Antibody substitutions against steroid delta-isomerase

The target is steroid delta-isomerase from Burkholderiaceae: MPQGPDSAAMKATLLAYVERFNAGDAEGVAALYADDATVEDPVGTQPIVGKPAILAFYQHATALGARLEVVAPPRGSHGNAAALTFAVHARLEGRPARIDVTDIMTFGDDGKIRSMRAHWGPDDVHFV

The starting binder is an antibody Fv: VH: QVQLVQSGAEVKKPGASVKVSCKAFGYTFTDDLIHWVRQAPGQGLEWVGWIDPEDGETRYAQKFQGRVTMTRDTSISTAYMELSRLRSDDTAVYYCARIDVEGDERTESWGQGTMVTVSS VL: DIQMTQSPSSVSASVGDRVTIACQASQYIFPLVNWYQQRPGKAPQLLIYKASKLASGVPSRFSGSGSGTDFTLTINSLQPEDFATYYCQQSYGDLTTFGGGTKLEIK

Modelled complex:
Amino acid sequence: MPQGPDSAAMKATLLAYVERFNAGDAEGVAALYADDATVEDPVGTQPIVGKPAILAFYQHATALGARLEVVAPPRGSHGNAAALTFAVHARLEGRPARIDVTDIMTFGDDGKIRSMRAHWGPDDVHFV
Amino acid sequence: QVQLVQSGAEVKKPGASVKVSCKAFGYTFTDDLIHWVRQAPGQGLEWVGWIDPEDGETRYAQKFQGRVTMTRDTSISTAYMELSRLRSDDTAVYYCARIDVEGDERTESWGQGTMVTVSS
Amino acid sequence: DIQMTQSPSSVSASVGDRVTIACQASQYIFPLVNWYQQRPGKAPQLLIYKASKLASGVPSRFSGSGSGTDFTLTINSLQPEDFATYYCQQSYGDLTTFGGGTKLEIK
Repeated sequence: MPQGPDSAAMKATLLAYVERFNAGDAEGVAALYADDATVEDPVGTQPIVGKPAILAFYQHATALGARLEVVAPPRGSHGNAAALTFAVHARLEGRPARIDVTDIMTFGDDGKIRSMRAHWGPDDVHFV
Repeated sequence: QVQLVQSGAEVKKPGASVKVSCKAFGYTFTDDLIHWVRQAPGQGLEWVGWIDPEDGETRYAQKFQGRVTMTRDTSISTAYMELSRLRSDDTAVYYCARIDVEGDERTESWGQGTMVTVSS
Repeated sequence: DIQMTQSPSSVSASVGDRVTIACQASQYIFPLVNWYQQRPGKAPQLLIYKASKLASGVPSRFSGSGSGTDFTLTINSLQPEDFATYYCQQSYGDLTTFGGGTKLEIK
């Protein structure tokens, strides 16, 4: 069976993701990804492929002032996948909104994120 | 019943300014944003910006930044959009709209539109 | 800046037909698409919000789908009152963008 980073290391990367995102550090978020990584956000859409496109995605998200709130402790695994459940606080249509999300990330042997799949549907979007 | 009533048609020369009003009835004016959307003859819809009547906060489409000013007077439940340094391609119908997103439900009310004609 | 590309720009159809209108954002964004119907000389009217939810009073022959960058409006069993222009619209943060419109004409 393939050996990824240990479960604690994957959890630490998920928390670094949140911290860097909330600091507006789009380059720091992208640095957590492998060069050929993918982002599918939300699940069911065309994946964003490669670090330049991933950086652009996070530059947009952080520039609009979105903030992530972890709502459950991150979960590791016995393999190379980990999960993060959080709320996105953002402005949609000029109003405060909350999007309830679970990200599933897979990791390579180098500890970089190989894939990210963001689970949220239209019914997970709420105005506050 | 919710209703937005706009000021009448305007004819202006290039370089002038126009101020369009939008008076709200049938709801608490400060509860919801007022959006402004324009439509040139035979063309599509174009968002201009919004104002929050509660505190006067505004956001404008980049195309209009520096030329548009949105204001309101809460004592008469009226929003205003002023567009300066007019040019012929500003000729359009200008709509105001109230968008209510209470809970998961969305409802909208639109003004009747104000024709602004810019010609030499 | 987010741009919305709407296709086709016009379509001719008969009563009873199924019509599909597409809308594509230039970049991925979080906000979901709204759809509007506009009759000549009238203000736009909301049909669909959050990509797939019908606005109050809108007939069930209208449906919306999609997410991310690709969205569609479908009208099943076209009725005479459906001949109008249709616009998609997205908002994210403080920005709002409309598609260029699709004029639906009777064949």

Binder residues are marked HC (heavy chain) or LC (light chain), unmarked residues belong to the target, and numbering runs sequentially along each chain. The site combines hydrophobic side chains, including Phe57, Leu92, Trp120 and Val125, with the charged Arg91, Glu93 and Arg95.

All structures and binding outcomes here are computed, not measured. Each candidate is compared with the baseline, the best design so far.

Candidate 1. HC Asp104 grazes His126, and LC Pro31 has no steady target contact. How does HC Asp104Arg/LC Pro31Met look for binding? Prediction: Poor; binding deteriorates. LC Met31 reaches Trp120, while HC Arg104 finds no lasting partner. The contacts do not explain the decline, and the starting design remains the baseline.

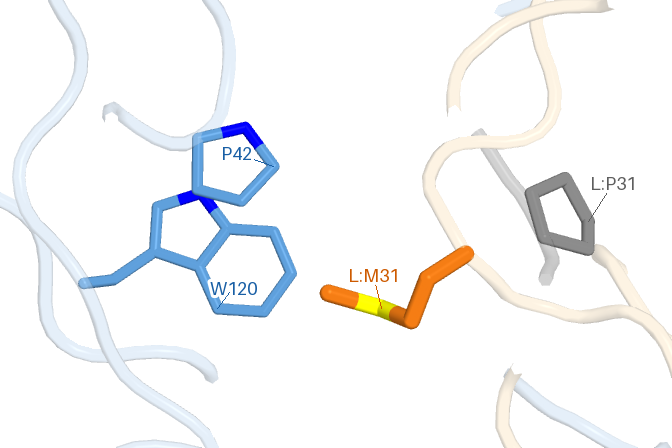
LC Pro31Met near Pro42 and Trp120, with the old side chain in gray overlaid on the new pose, the new one in orange and target residues in blue. The close-ups each come from a single predicted structure, whose polar contacts are dashed; the text follows the consensus of the predictions, so the two can differ.

Candidate 2. LC Leu32 only brushes Val125, and LC Ser91 rests against Glu93. Is LC Leu32Phe/Ser91Ala an upgrade or a downgrade for binding? Prediction: An upgrade. LC Phe32 meets Leu92, Ile99, Trp120 and Val125, while LC Ala91 adds a backbone hydrogen bond with Glu93. The ring probably fills hydrophobic space that leucine leaves open, though either substitution could contribute. Both carry forward.

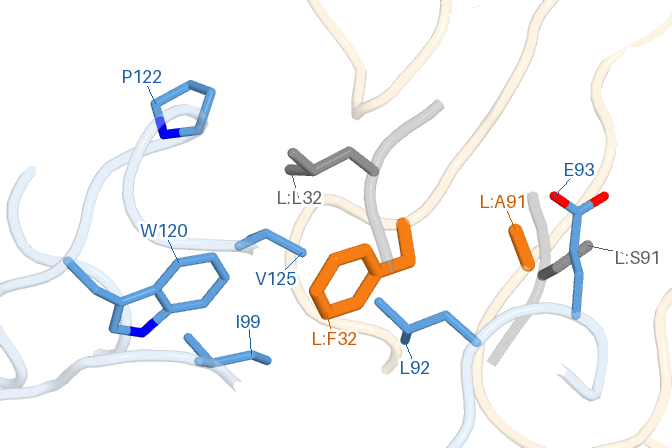
LC Leu32Phe/Ser91Ala with Leu92, Glu93, Ile99, Trp120 and Val125.

Candidate 3. In this baseline, LC Pro31 touches Trp120, and LC Leu95 has no consistent partner. Is LC Pro31Phe/Leu95Thr expected to bind more strongly? Prediction: Yes, it appears to. LC Phe31 spans Pro42, Trp120 and Pro122, while LC Thr95 skims Glu93. Aromatic rings sit well against prolines, which may outweigh the backbone hydrogen bonds lost elsewhere. The pair joins the baseline.

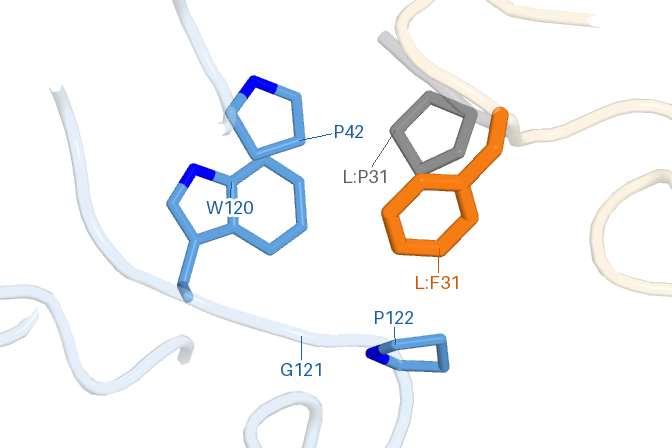
LC Pro31Phe with Pro42, Trp120, Gly121 and Pro122.

Candidate 4. LC Phe30 contacts Asp41, Phe57 and Trp120; LC Phe32 contacts Leu92, Trp120 and Val125. True or false: would LC Phe30Tyr/Phe32Leu favor binding? Prediction: False; it would strongly disfavor it. LC Tyr30 keeps its neighbors and adds Pro42, but LC Leu32 retains only Leu92. Lost packing is a likely cause, and the added hydroxyl may also cost something. Neither is kept.

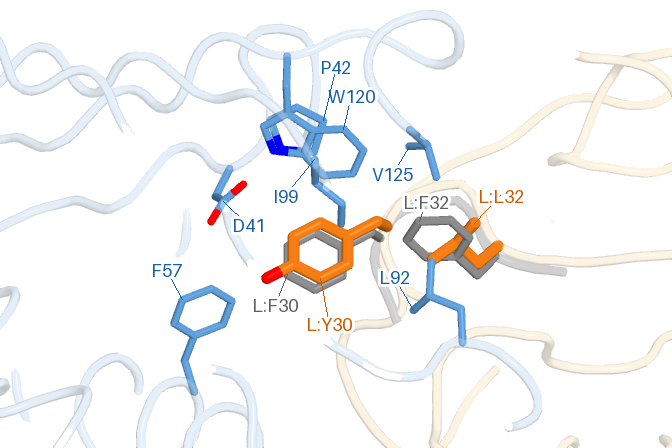
LC Phe30Tyr/Phe32Leu with Asp41, Pro42, Phe57, Leu92, Trp120 and Val125.

Candidate 5. HC Arg106 forms a salt bridge with Glu93. How does HC Arg106His look for binding? Prediction: Poor; binding weakens. Histidine, shorter and mostly neutral, hardly reaches Glu93, and LC Gln89 also loses its hydrogen bond there. This carboxylate seems to prefer a long, positive partner, so arginine stays.

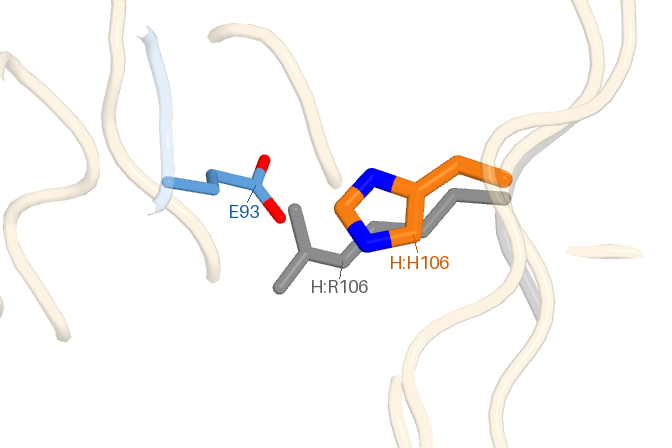
HC Arg106His beside Glu93.

Candidate 6. HC Glu57 makes a salt bridge with Arg91, and LC Phe32 lies against Leu92, Trp120 and Val125. Is HC Glu57Lys/LC Phe32Leu an upgrade or a downgrade? Prediction: A downgrade. HC Lys57 puts a positive charge near Arg91, and LC Leu32 again holds only Leu92. Repulsion and poorer packing may both contribute. The baseline stands.

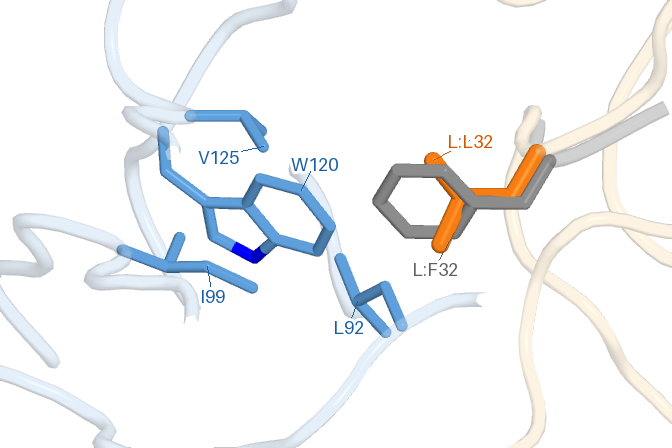
LC Phe32Leu with Leu92, Ile99, Trp120 and Val125.

Candidate 7. LC Phe32 covers that same patch, while LC Tyr92 touches Leu64 and Leu92. Is LC Phe32Ile/Tyr92Phe expected to bind more strongly? Prediction: No, it appears to bind far more weakly. LC Phe92 preserves tyrosine's contacts, but LC Ile32 loses Trp120 and Val125. Although other contacts shift too, this suggests that LC position 32 needs size and shape as well as hydrophobicity. Both substitutions are dropped.

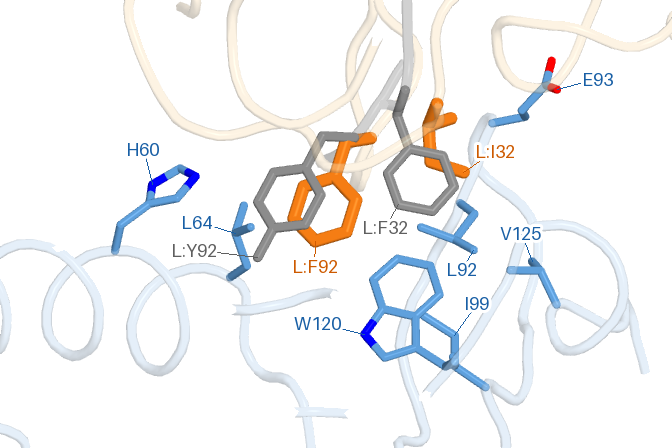
LC Phe32Ile/Tyr92Phe with Leu64, Leu92, Ile99, Trp120 and Val125.

Candidate 8. Neither HC Glu102 nor HC Gly103 steadily touches the target. True or false: would HC Glu102Pro/Gly103Glu favor binding? Prediction: False; binding would be essentially unaffected. The new residues also stay off the target, which probably explains why such different chemistry is tolerated. The baseline is unchanged.

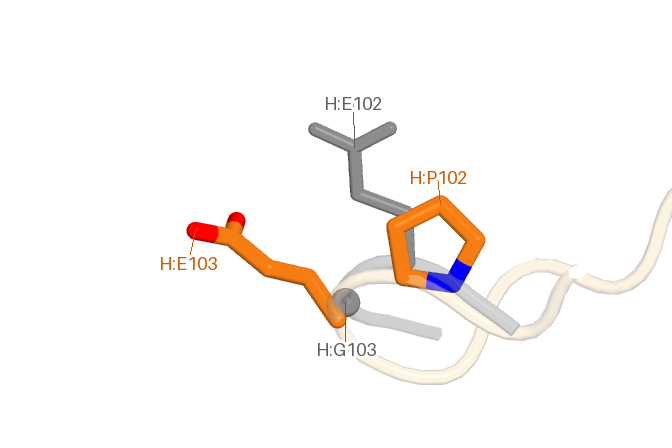
HC Glu102Pro/Gly103Glu, with no target residue close enough to draw.

Candidate 9. HC Leu33 lies against Gly94 and Arg95. How does HC Leu33Asp look for binding? Prediction: Poor; binding declines. Aspartate only grazes Glu93 and Arg95, and neighboring HC Asp32 loses its salt bridge with Arg95. Another negative charge near HC Asp32 and the target's Glu93 may unsettle this region. Leucine remains.

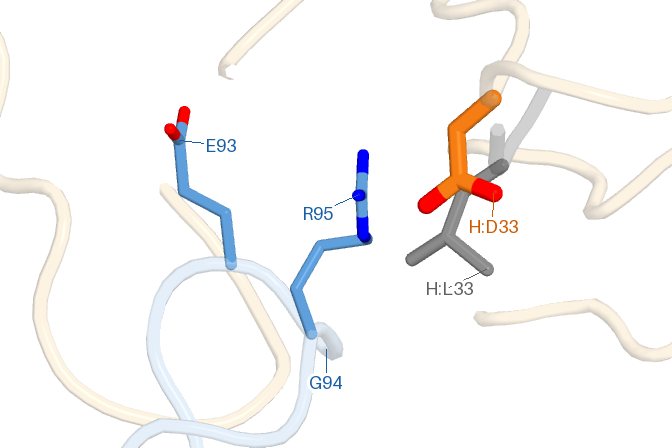
HC Leu33Asp with Glu93, Gly94 and Arg95.

Candidate 10. LC Lys50 hydrogen-bonds to the Pro122 backbone, while LC Lys53 has no stable contact. Is LC Lys50Phe/Lys53Ile an upgrade or a downgrade? Prediction: An upgrade. LC Phe50 settles against Pro122 and Val125, and LC Ile53 also reaches Pro122. Nonpolar side chains plausibly suit this surface, though their separate contributions are unresolved. Both enter the baseline.

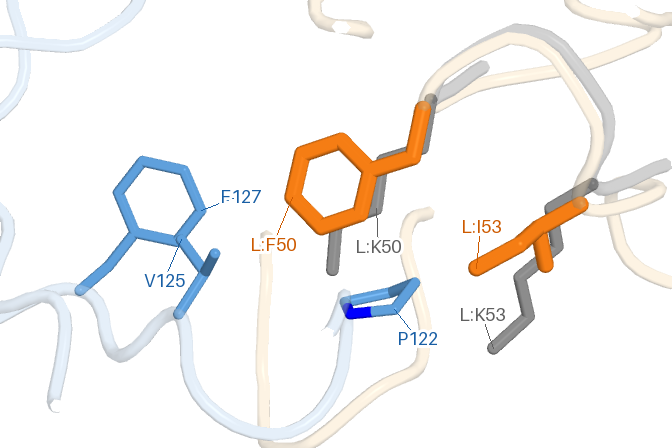
LC Lys50Phe/Lys53Ile with Pro122, Val125 and Phe127.

Candidate 11. HC Leu33 touches Gly94 and Arg95, and LC Phe50 touches Pro122 and Val125. Is HC Leu33Asn/LC Phe50Lys expected to bind more strongly? Prediction: No, it appears comparable. HC Asn33 hydrogen-bonds to the Glu93 backbone, while LC Lys50 keeps the packing and regains its bond to Pro122. Unless opposing effects cancel, a neutral polar residue is acceptable at HC position 33 and the ring is optional at LC position 50. The baseline holds.

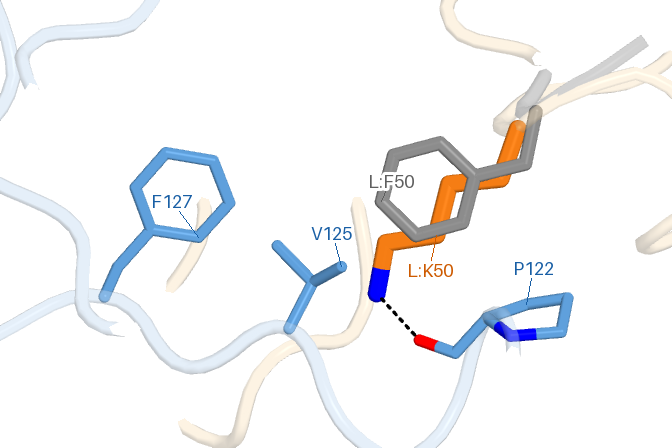
LC Phe50Lys with Pro122, Val125 and Phe127.

Candidate 12. LC Tyr28 hydrogen-bonds to Thr45 and the Asp41 backbone while touching Ile48 and Phe57. LC Phe32 still meets Leu92, Trp120 and Val125. True or false: would LC Tyr28Phe/Phe32Asp favor binding? Prediction: False; it would sharply disfavor it. LC Phe28 keeps Phe57 and bonds to His60 through its backbone, but loses tyrosine's hydrogen bonds. LC Asp32 gives up the hydrophobic patch and brings a like charge near Glu93. Both changes could hurt, and neither is kept.

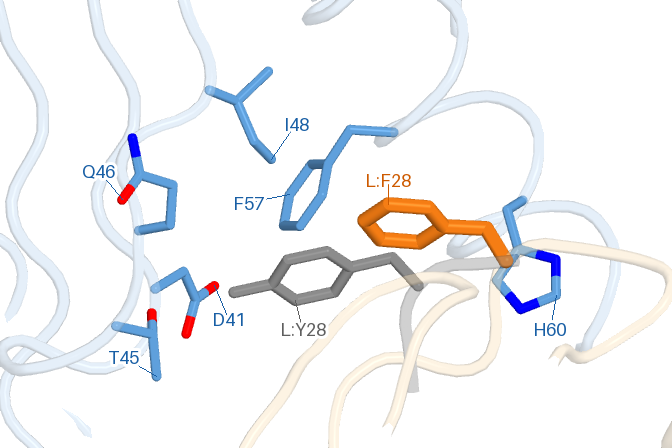
LC Tyr28Phe with Asp41, Thr45, Ile48, Phe57 and His60.

Candidate 13. HC Val101 touches Phe127, and LC Asp94 forms a salt bridge with Arg91. How does HC Val101Leu/LC Asp94His look for binding? Prediction: Unremarkable, with binding about the same. HC Leu101 adds contact with Arg95, while LC His94 stays against Arg91 without the salt bridge. Either that bridge matters little or the added packing compensates. The baseline stays.

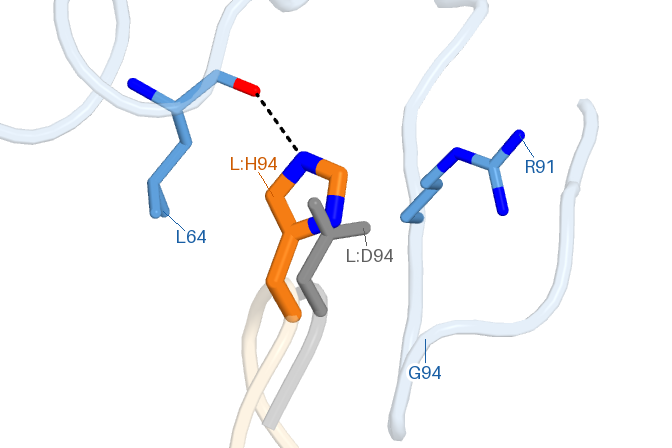
LC Asp94His with Leu64, Arg91 and Gly94.

Candidate 14. LC Gln27 rests on His60, and LC Phe30 on Asp41, Phe57 and Trp120. Is LC Gln27Lys/Phe30Ile an upgrade or a downgrade? Prediction: A downgrade. LC Lys27 still meets His60, while LC Ile30 touches Pro42 and Trp120 but loses Asp41 and Phe57. The missing ring is a plausible cause, though the new charge may also matter. The pair is set aside.

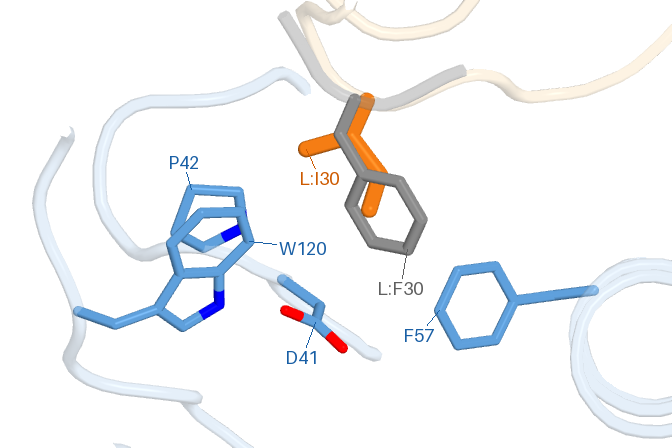
LC Phe30Ile with Asp41, Pro42, Phe57 and Trp120.

Candidate 15. LC Tyr92 sits against Leu64 and Leu92. Is LC Tyr92Ile expected to bind more strongly? Prediction: Yes, binding appears stronger. Isoleucine keeps only Leu64. Elsewhere, HC Val101 gains Arg95 and LC Asp94 loses its packing against Arg91. A compact side chain may fit more comfortably, but the contacts do not clearly explain the gain. The substitution is kept.

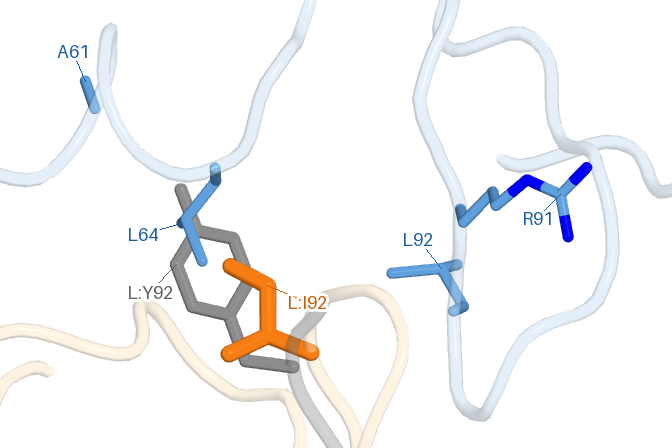
LC Tyr92Ile with Ala61, Leu64, Arg91 and Leu92.

The best design overall is candidate 15, which carries LC Pro31Phe/Leu32Phe/Lys50Phe/Lys53Ile/Ser91Ala/Tyr92Ile/Leu95Thr. Its interface is modelled with confidence, and it is predicted to bind far better than the start.

Its sequence is: VH: QVQLVQSGAEVKKPGASVKVSCKAFGYTFTDDLIHWVRQAPGQGLEWVGWIDPEDGETRYAQKFQGRVTMTRDTSISTAYMELSRLRSDDTAVYYCARIDVEGDERTESWGQGTMVTVSS VL: DIQMTQSPSSVSASVGDRVTIACQASQYIFFFVNWYQQRPGKAPQLLIYFASILASGVPSRFSGSGSGTDFTLTINSLQPEDFATYYCQQAIGDTTTFGGGTKLEIK

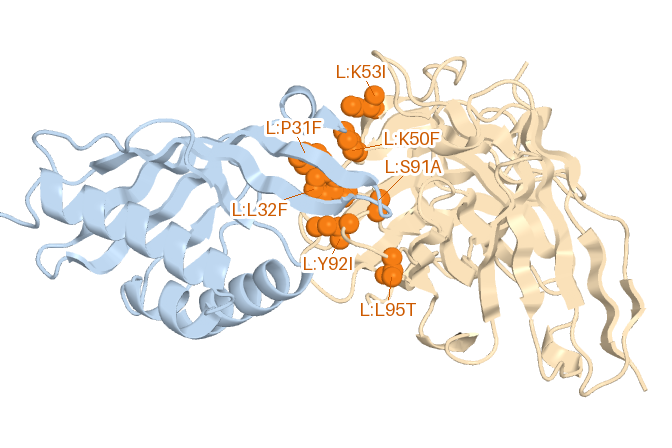
The final complex, with the target in pale blue, the binder in pale orange and side chains that differ from the start as orange spheres.

What does this target want from a binder? The predictions favor phenylalanines at LC positions 30, 31 and 32, covering the hydrophobic surface around Trp120. Support is most consistent for LC Phe32: every candidate that removes it fares worse, although each also carries another substitution. Alongside these rings, the favored design has LC Tyr28 hydrogen-bonding to Asp41 and Thr45, isoleucine at LC position 92 against Leu64, and packing against Pro122 and Val125 from LC position 50, which phenylalanine or lysine can supply.

Along the charged stretch, the predictions favor complementary partners: most clearly HC Arg106 for Glu93, with less direct support for HC Glu57 opposite Arg91 and HC Asp32 opposite Arg95. They argue against aspartate at HC position 33, like charges beside Arg91 or Glu93, and smaller side chains in place of the rings at LC positions 30 and 32.